# Shaping a minibinder against a Marinobacterium hemolysin

The target is thermostable hemolysin from Marinobacterium.

Target sequence: MSINPPMVSCPSQLSLHEQASETRAEVEHFIHDRFVTEHNAEVRDFLPTLVSCRGTQGELMAAAGFQLASEGVLFLEAYLDAPIEACLASLGTTGCSRDRIVEVGNLATQRPGQARQLIITLAAWFHRRQLEWAVLTLTPVLINSFRRLGLEVHLLAEAVQSRLLHSLSDWGHYYAQHPRVVAVSIPASARHLRKAAQAHRHRPRGGISKGHNNGDRPHV

Starting binder sequence: MSKSRFEFLHERAERIDDMLFSLLIRLGANFDDEGNQDDFLETLAEYLDVVDEIREIEEEIRRER

Predicted structure:
């Protein structure tokens, strides 16, 4: 039986902002302002697709950028000694084509603790889109936050600033935080989060996990 | 034209991911509320169940060619 897969639409709570979108400049300003606040950085490097969500008063609450590796060279590939798919193959996984790999960056939230939940929610949507790997440049604080949830975060490289030859940004204090290029298997993380959610539902009073939102920051 | 199981699952997933992003916004405003955290986790689990079924159907389609 032949089935045409339906197009996976953007969740109605998100807005997509391609490079030619009339609404993109507002989202770029939001991301820029968050990086000024958190890192004293003036970010001018944005991924080709931005997503945003708004609160009940219409204010931007969160934004991120993404790019499929099939669309071109990823921003974070500048930090790597090989293409992203080769780095992922060295982890002992079956081969993964570039059209199943997504870079996520330009993470900005009104509150520092929201970055983890934003990434998790986007990853769930990416899972529905058949994506296999999310690749990101994250600070150790955020990496450790994901590891405390039990997620496997694969370190691929240090994000060494001198490898960015064509960046338009002033990165301020960002690299003093020693960001790392990481990879996360989307299906494996989804399976783990599902098990954790089911275990949480049956948990005795007193909760296993409280939110660990300290030190979350926008990332590229 | 009647909808396939696959199309119904995708429509259900659309409604659930809208709920997830609505809960994300509420969590940002009221993060200390354990009810909001529980709602997020339950909604996430339901979403991932639906998505796993979608992916199983897609894998079956690939095997049949």
């Amino acid at each position: 039986m032949s089935i045409n897969p339906p197009m996976v639409s953007c969740p109605s709570q998100l807005s997509l902002h391609e490079q030619a979108s009339e609404t993109r400049a507002e989202v770029e300003h939001f991301i820029h302002d968050r990086f000024v606040t958190e890192h004293n950085a003036e970010v001018r490097d944005f991924l080709p697709t931005l997503v945003s969500c708004r609160g009940t008063q219409g204010e931007l609450m969160a934004a991120a950028g993404f790019q499929l590796a099939s669309e071109g060279v990823l921003f974070l590939e500048a930090y790597l000694d090989a293409p992203i798919e080769a780095c992922l193959a060295s982890l002992g996984t079956t081969g993964c084509s570039r059209d199943r790999i997504v870079e996520v960056g330009n993470l900005a939230t009104q509150r520092p603790g929201q970055a983890r939940q934003l990434i998790i929610t986007l990853a769930a949507w990416f899972h529905r889109r058949q994506l296999e790997w999310a690749v990101l440049t994250l600070t150790p604080v955020l990496i450790n936050s994901f590891r405390r949830l039990g997620l496997e975060v694969h370190l691929l490289a240090e994000a060494v600033q001198s490898r960015l030859l064509h960046s338009l940004s002033d990165w301020g204090h960002y690299y003093a935080q020693h960001p790392r290029v990481v990879a996360v298997s989307i299906p494996a993380s989804a399976r783990h989060l599902r098990k954790a959610a089911q275990a949480h539902r049956h948990r005795p009073r007193g909760g296993i996990s409280k939110g660990h939102n300290n030190g979350d920051r926008p990332h590229v | 034209m009647s909808k396939s199981r696959f199309e119904f699952l995708h429509e259900r997933a659309e409604r659930i991911d809208d709920m997830l992003f609505s809960l994300l916004i509420r969590l940002g405003a009221n993060f200390d509320d354990e009810g909001n955290q529980d709602d997020f986790l339950e909604t996430l689990a339901e979403y991932l169940d639906v998505v796993d079924e979608i992916r199983e159907i897609e894998e079956e389609i690939r095997r049949e060619r």

Every structure and every effect on binding described here comes from computation, not experiment.

## Mutant 1

The swap is E42→T, in the binder's second helix, where the glutamate only grazes target R201. The sequence containing it is predicted to bind about as tightly as the starting design, which remains the working design. Threonine finds no lasting partner, but there was probably little to lose.

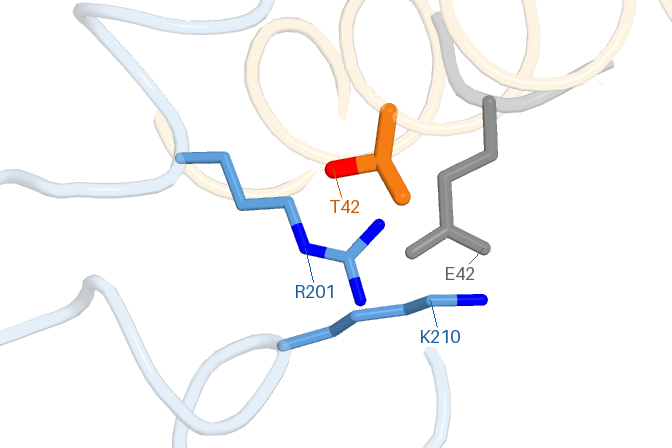
E42→T near target R201 and K210, with the old side chain gray, the new one orange and target residues blue. Dashes in these pictures mark polar contacts in a single prediction; the description keeps to bonds found in a majority of the models.

## Mutant 2

F31→S replaces a binder loop residue that rests on target Q117. Its computed effect on binding is neutral, and it is not kept. Serine merely brushes target R111, suggesting that the ring contributes little.

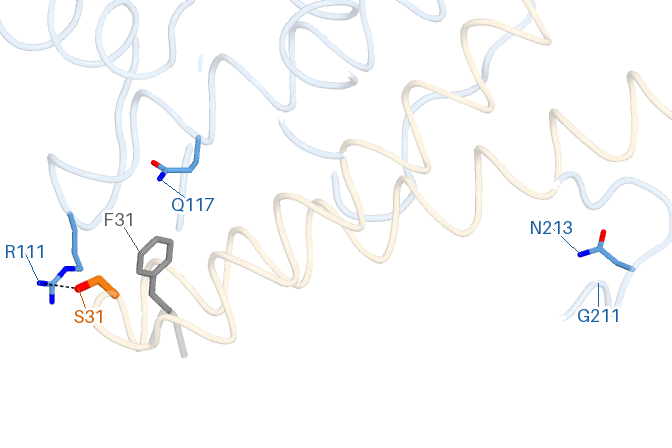
F31→S with target R111 and Q117.

## Mutant 3

D49→N removes a second-helix charge that pairs with target R194. The resulting binder is predicted to be as tight as the working design, which stays. Asparagine hardly reaches target R194 and Q198. The salt bridge may be dispensable because binder D52 pairs with the same arginine.

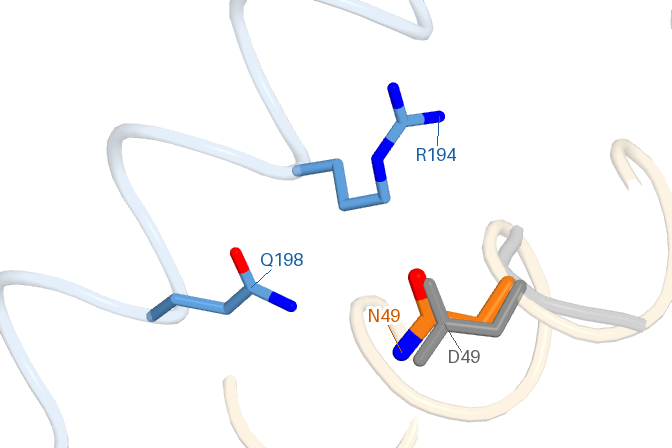
D49→N with target R194 and Q198.

## Mutant 4

A13→G, in the first helix, comes with Y47→W, in the second. Both old residues lie against target R128, and the tyrosine also meets target A124 and W125. The calculations indicate that the pair disfavors complex formation, and both are dropped. No reliable binding arrangement emerges. Glycine may loosen its helix, or tryptophan may crowd the site.

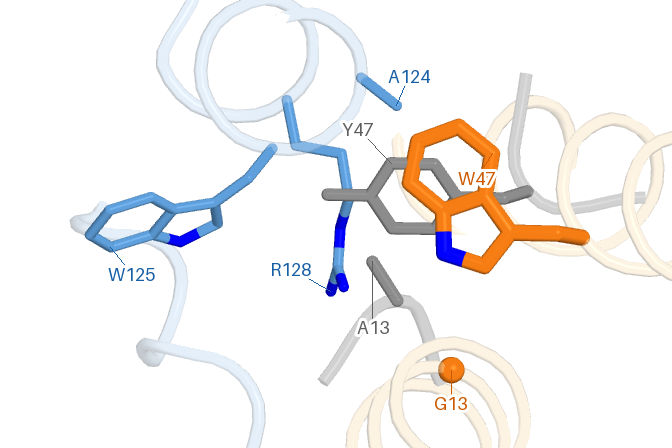
Y47→W and A13→G with target A124, W125 and R128.

## Mutant 5

A45→I enlarges a second-helix residue at the edge of contact with target R194 and A197. The variant shows essentially no change in predicted affinity and is set aside. Isoleucine settles against target A197, so there appears to be room for bulk but little reward.

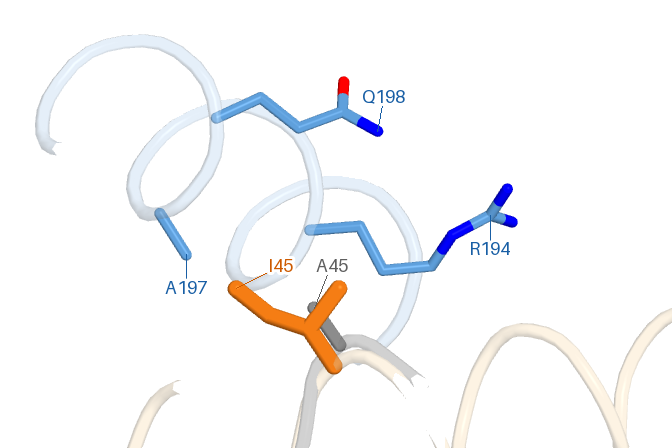
A45→I with target R194, A197 and Q198.

## Mutant 6

E14→D shortens a first-helix acid that hydrogen-bonds to target S9 and forms a salt bridge with target R128. With this swap, the complex is expected to be more stable, and the mutant becomes the working design. Aspartate keeps both interactions, while binder F21 and I25 gain contact with target C53 and binder F6 and H10 lose target P6. The shorter chain may seat the helix better, though the contacts give no clear explanation.

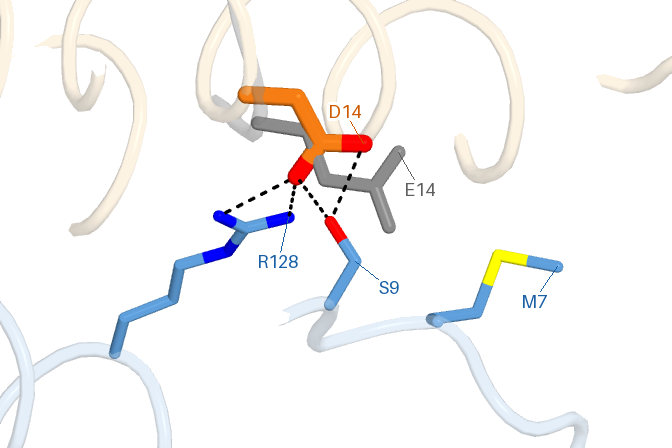
E14→D with target M7, S9 and R128.

## Mutant 7

F40→D and A45→T both alter the second helix, where F40 leans on target I120 and A45 skims target R194 and A197. The sequence containing them is predicted to bind more loosely and is discarded. Aspartate makes no lasting contact, threonine stays peripheral, and the binder shifts, losing the bond from its D14 to target S9. Putting a charge in place of a ring at a nonpolar surface is the likelier cause, though neither swap is tested alone.

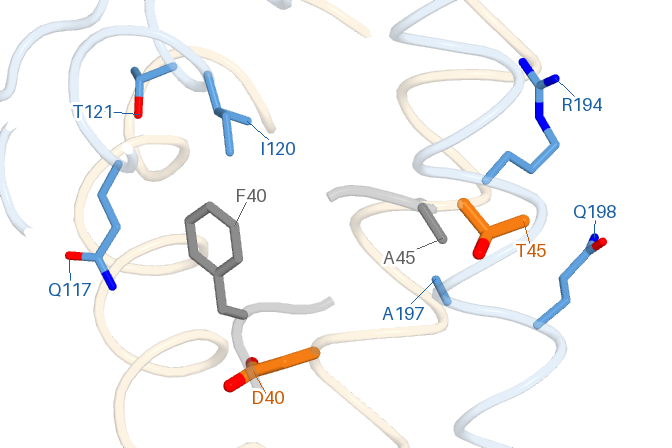
A45→T and F40→D with target I120, R194 and A197.

## Mutant 8

D17→E lengthens a first-helix acid that touches target P11 and pairs with target R128. The computed effect on binding is strongly positive, and the swap joins the working design. Glutamate keeps those contacts, adds a salt bridge to target R129, and both packs against and hydrogen-bonds to target W125. The extra methylene probably lets it fit a patch that aspartate only partly reaches.

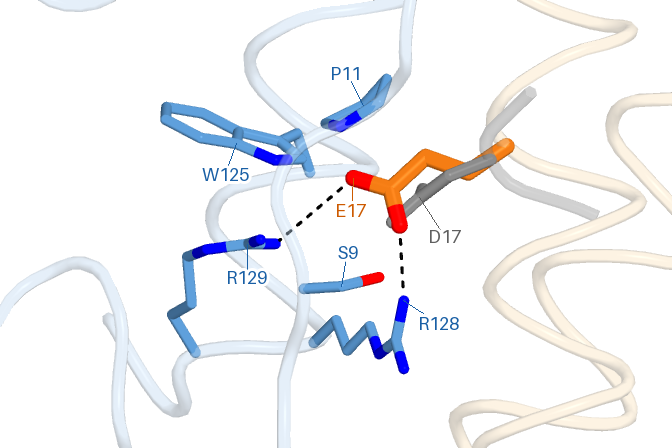
D17→E with target P11, W125, R128 and R129.

## Mutant 9

This mutant combines L27→I in the first helix with E42→D, L48→Y and R55→H in the second. On the target, L27 grazes R111 and Q114, E42 grazes R201, L48 lies on A124, A190 and R194, and R55 packs on H127 and bonds to its backbone. The resulting binder is predicted to be tighter than the working design, and all four swaps are carried forward.

I27 stays marginal, while D42 forms a salt bridge with target R201. Y48 adds contact with target H127 and a backbone hydrogen bond with R194. H55 bonds to the backbone of target H127 and R128 and touches Q130. Broader coverage by the second helix plausibly helps, but no single swap can be credited.

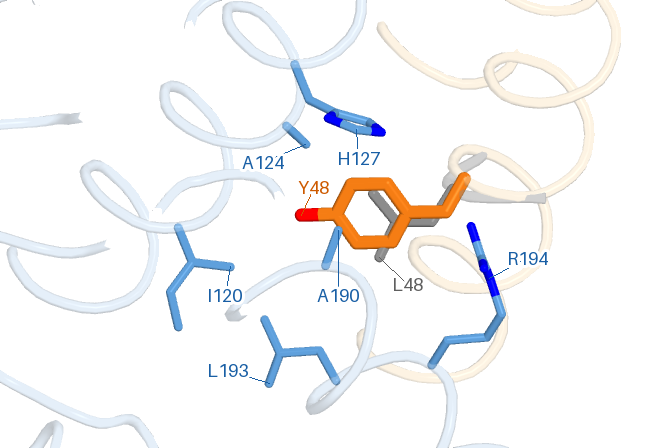
L48→Y with target A124, H127, A190 and R194.

## Mutant 10

Y48→L restores leucine where tyrosine spans target A124, H127, A190 and R194, and E53→D shortens a second-helix residue with no regular partner. The calculations indicate that the pair is neutral toward complex formation, so the working design stands. Leucine retains target A190 and R194, and D53 stays unengaged. Tyrosine therefore seems unlikely to explain the previous gain by itself.

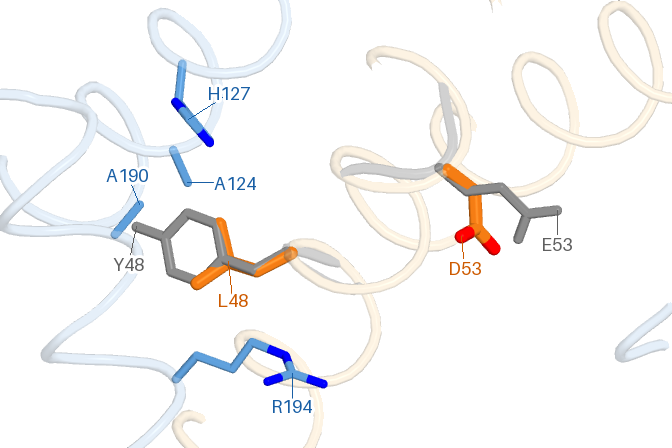
Y48→L and E53→D with target A124, H127, A190 and R194, the old binder laid onto the new pose.

## Mutant 11

L24→Y changes a first-helix residue lying on target Q117 and L118, and R65→Q changes the binder's last residue, which has no lasting target contact. The variant gains predicted affinity and becomes the working design. Tyrosine keeps both contacts, reaches target A62 and hydrogen-bonds to the backbone of target Q114, while binder F21 picks up target L122. Q65 remains unengaged, so better packing around position 24 is the likelier source, though it is not isolated.

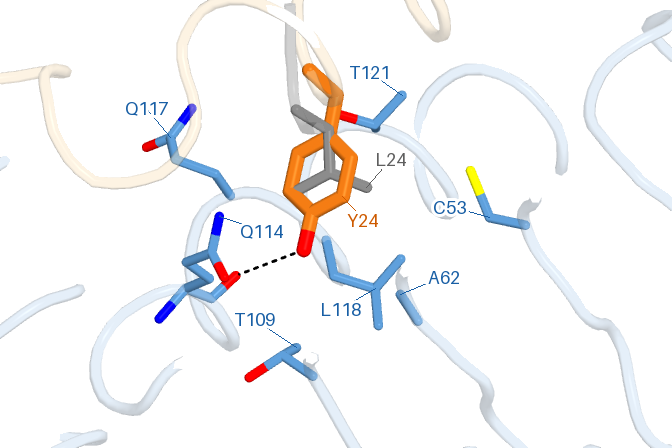
L24→Y with target A62, Q114, Q117 and L118.

## Mutant 12

The second helix receives E34→Y, Q37→K, L44→N and Y47→K. On the target, E34 pairs with R203, Q37 hydrogen-bonds to H200, L44 rests on L193, and Y47 lies against A124 and R128. With these swaps, the complex is expected to be far less stable, and none is kept. The binder has no dependable modelled placement. Losing two hydrophobic contacts and bringing lysines to an arginine-rich surface could both contribute.

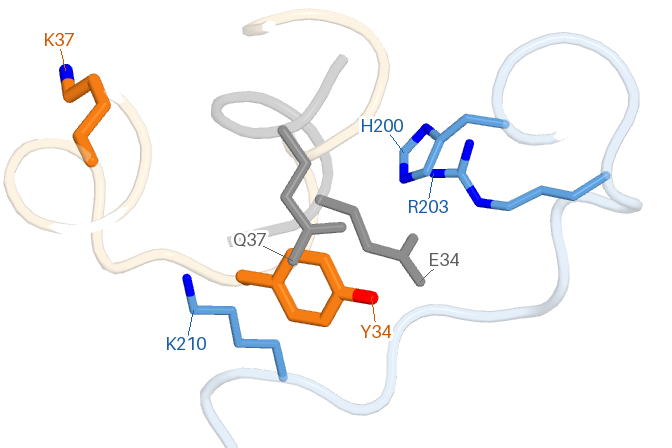
Q37→K and E34→Y with target H200 and R203, the variant laid onto the earlier design's pose.

## Mutant 13

The swaps are D18→E, Y24→F, D52→K and E58→D. On the target, D18 hydrogen-bonds with S12 and Q13, Y24 sits on A62, Q117 and L118 and bonds to Q114, D52 pairs with R194, and E58 bonds to Q130. The sequence containing all four is predicted to bind with about unchanged tightness and is not adopted.

E18 and D58 keep their partners, whereas K52 loses the salt bridge. F24 preserves the packing without the hydrogen bond, suggesting that the hydroxyl is optional.

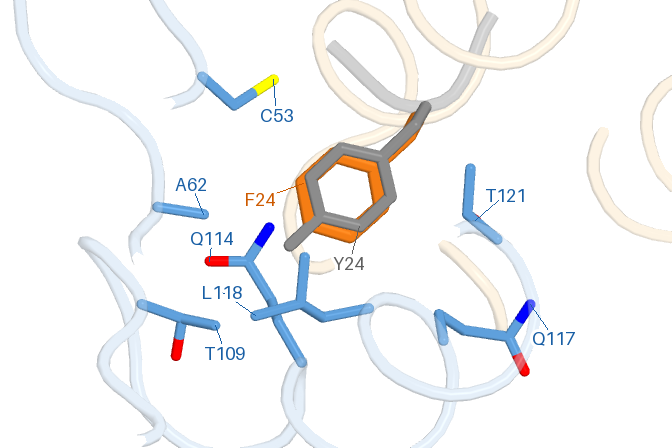
Y24→F with target A62, Q114, Q117 and L118.

## Mutant 14

V51→I and H55→W enlarge second-helix residues that both rest on target H127 and R128, with H55 also bonding to their backbone and touching target Q130. The computed effect is neutral, and neither swap is retained. Isoleucine matches valine's contacts. Tryptophan loses the hydrogen bonds but still covers target H127 and Q130, so packing may suffice here.

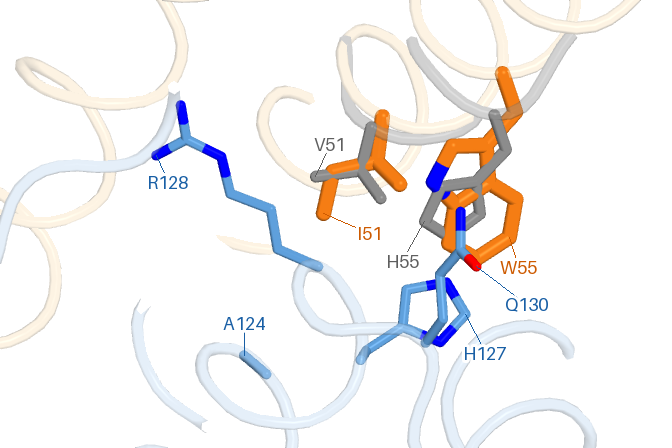
H55→W and V51→I with target H127, R128 and Q130.

## Mutant 15

Y24→T and I25→A shrink neighbors in the first helix. On the target, Y24 engages A62, Q114, Q117 and L118, and I25 covers Q13, C53, G55 and M61. The resulting binder is predicted to be about as tight as the working design, which stays. The binder shifts: T24 still meets target Q117 and L118, A25 keeps M61, and both make backbone hydrogen bonds with Q114. Repositioning may offset the lost bulk, so a ring at 24 does not appear essential.

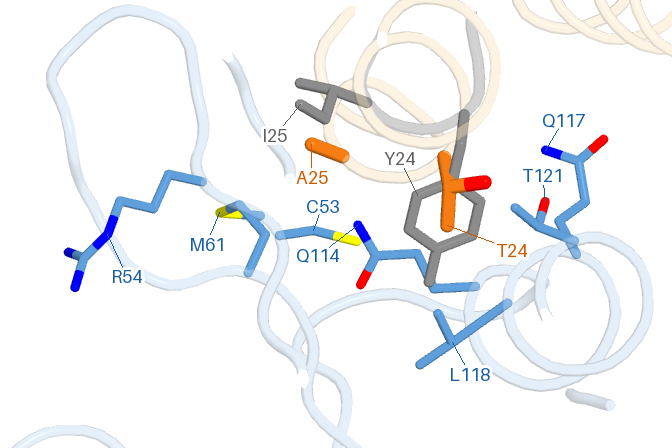
Y24→T and I25→A with target C53, M61, Q114, Q117 and L118.

## Mutant 16

E17→W, E34→A, D49→F and E58→P each remove a binder acid. On the target, E17 touches P11 and pairs with R128 and R129, E34 pairs with R203, D49 pairs with R194, and E58 bonds to Q130. The calculations indicate that the set disfavors complex formation, and it is dropped.

W17 spreads over target P11, L14, T121 and W125, and F49 lies on R194, but A34 and P58 lose contact. The new packing apparently cannot make up for the combined loss of charge, and proline may also disturb the second helix.

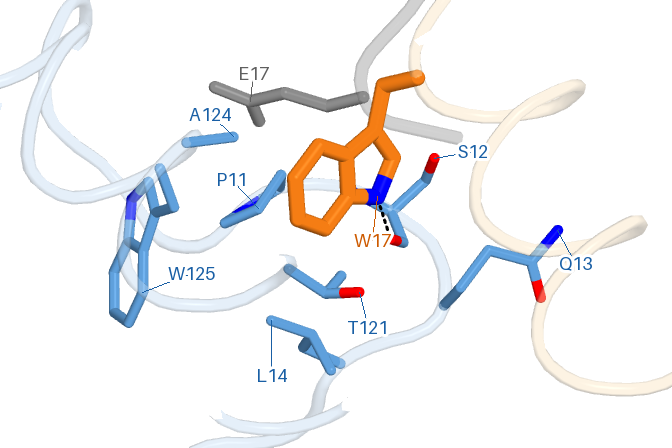
E17→W with target P11, L14, T121 and W125.

## Mutant 17

E17→I replaces the glutamate that touches target P11 and pairs with target R128 and R129. The variant shows essentially no change in predicted affinity and is not kept. Isoleucine gives up the salt bridges but packs against target P11 and W125. Nonpolar contact can apparently substitute for charge here, so glutamate's advantage over aspartate may owe much to fit.

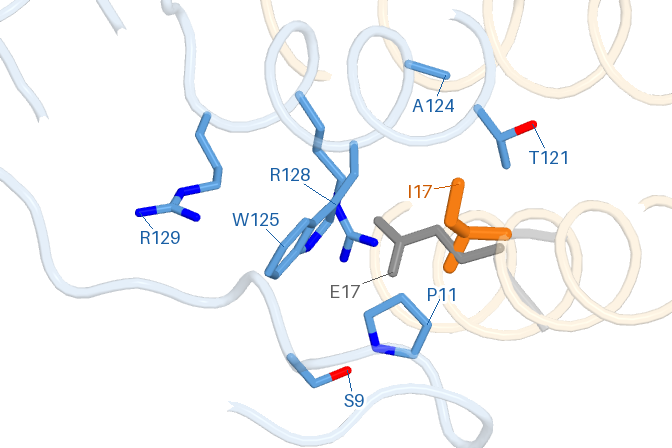
E17→I with target P11, W125, R128 and R129.

## The final design

The best design overall is mutant 11, carrying E14→D, D17→E, L24→Y, L27→I, E42→D, L48→Y, R55→H and R65→Q. It is predicted to bind far better than the starting design, through a confidently modelled interface.

Final binder sequence: MSKSRFEFLHERADRIEDMLFSLYIRIGANFDDEGNQDDFLDTLAEYYDVVDEIHEIEEEIRREQ

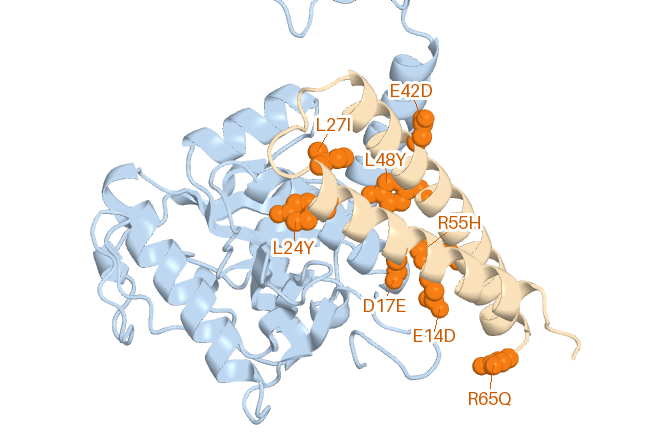
The whole final complex, with the target pale blue, the binder pale orange and side chains that differ from the start as orange spheres.

## What this target wants

On the binder's first helix, the predictions favor aspartate at 14, facing target S9 and R128, and glutamate or isoleucine at 17, beside target P11 and W125. Binder F21, never varied, covers target P11, L14, T121 and L122. Position 24 needs to meet target Q117 and L118, which tyrosine and phenylalanine both do, as does threonine in a shifted arrangement.

On the second helix, the predictions favor keeping binder F40, L44 and Y47 against target I120, L193 and A124, although the evidence comes from combined swaps. Leucine or tyrosine suits 48, and histidine or tryptophan suits 55. Binder acids complement target R194, R201 and R203, yet those at 42, 49 and 52 each appear replaceable.

The predictions argue against combinations that make the hydrophobic contacts polar, strip several acids at once, or pair glycine at 13 with tryptophan at 47.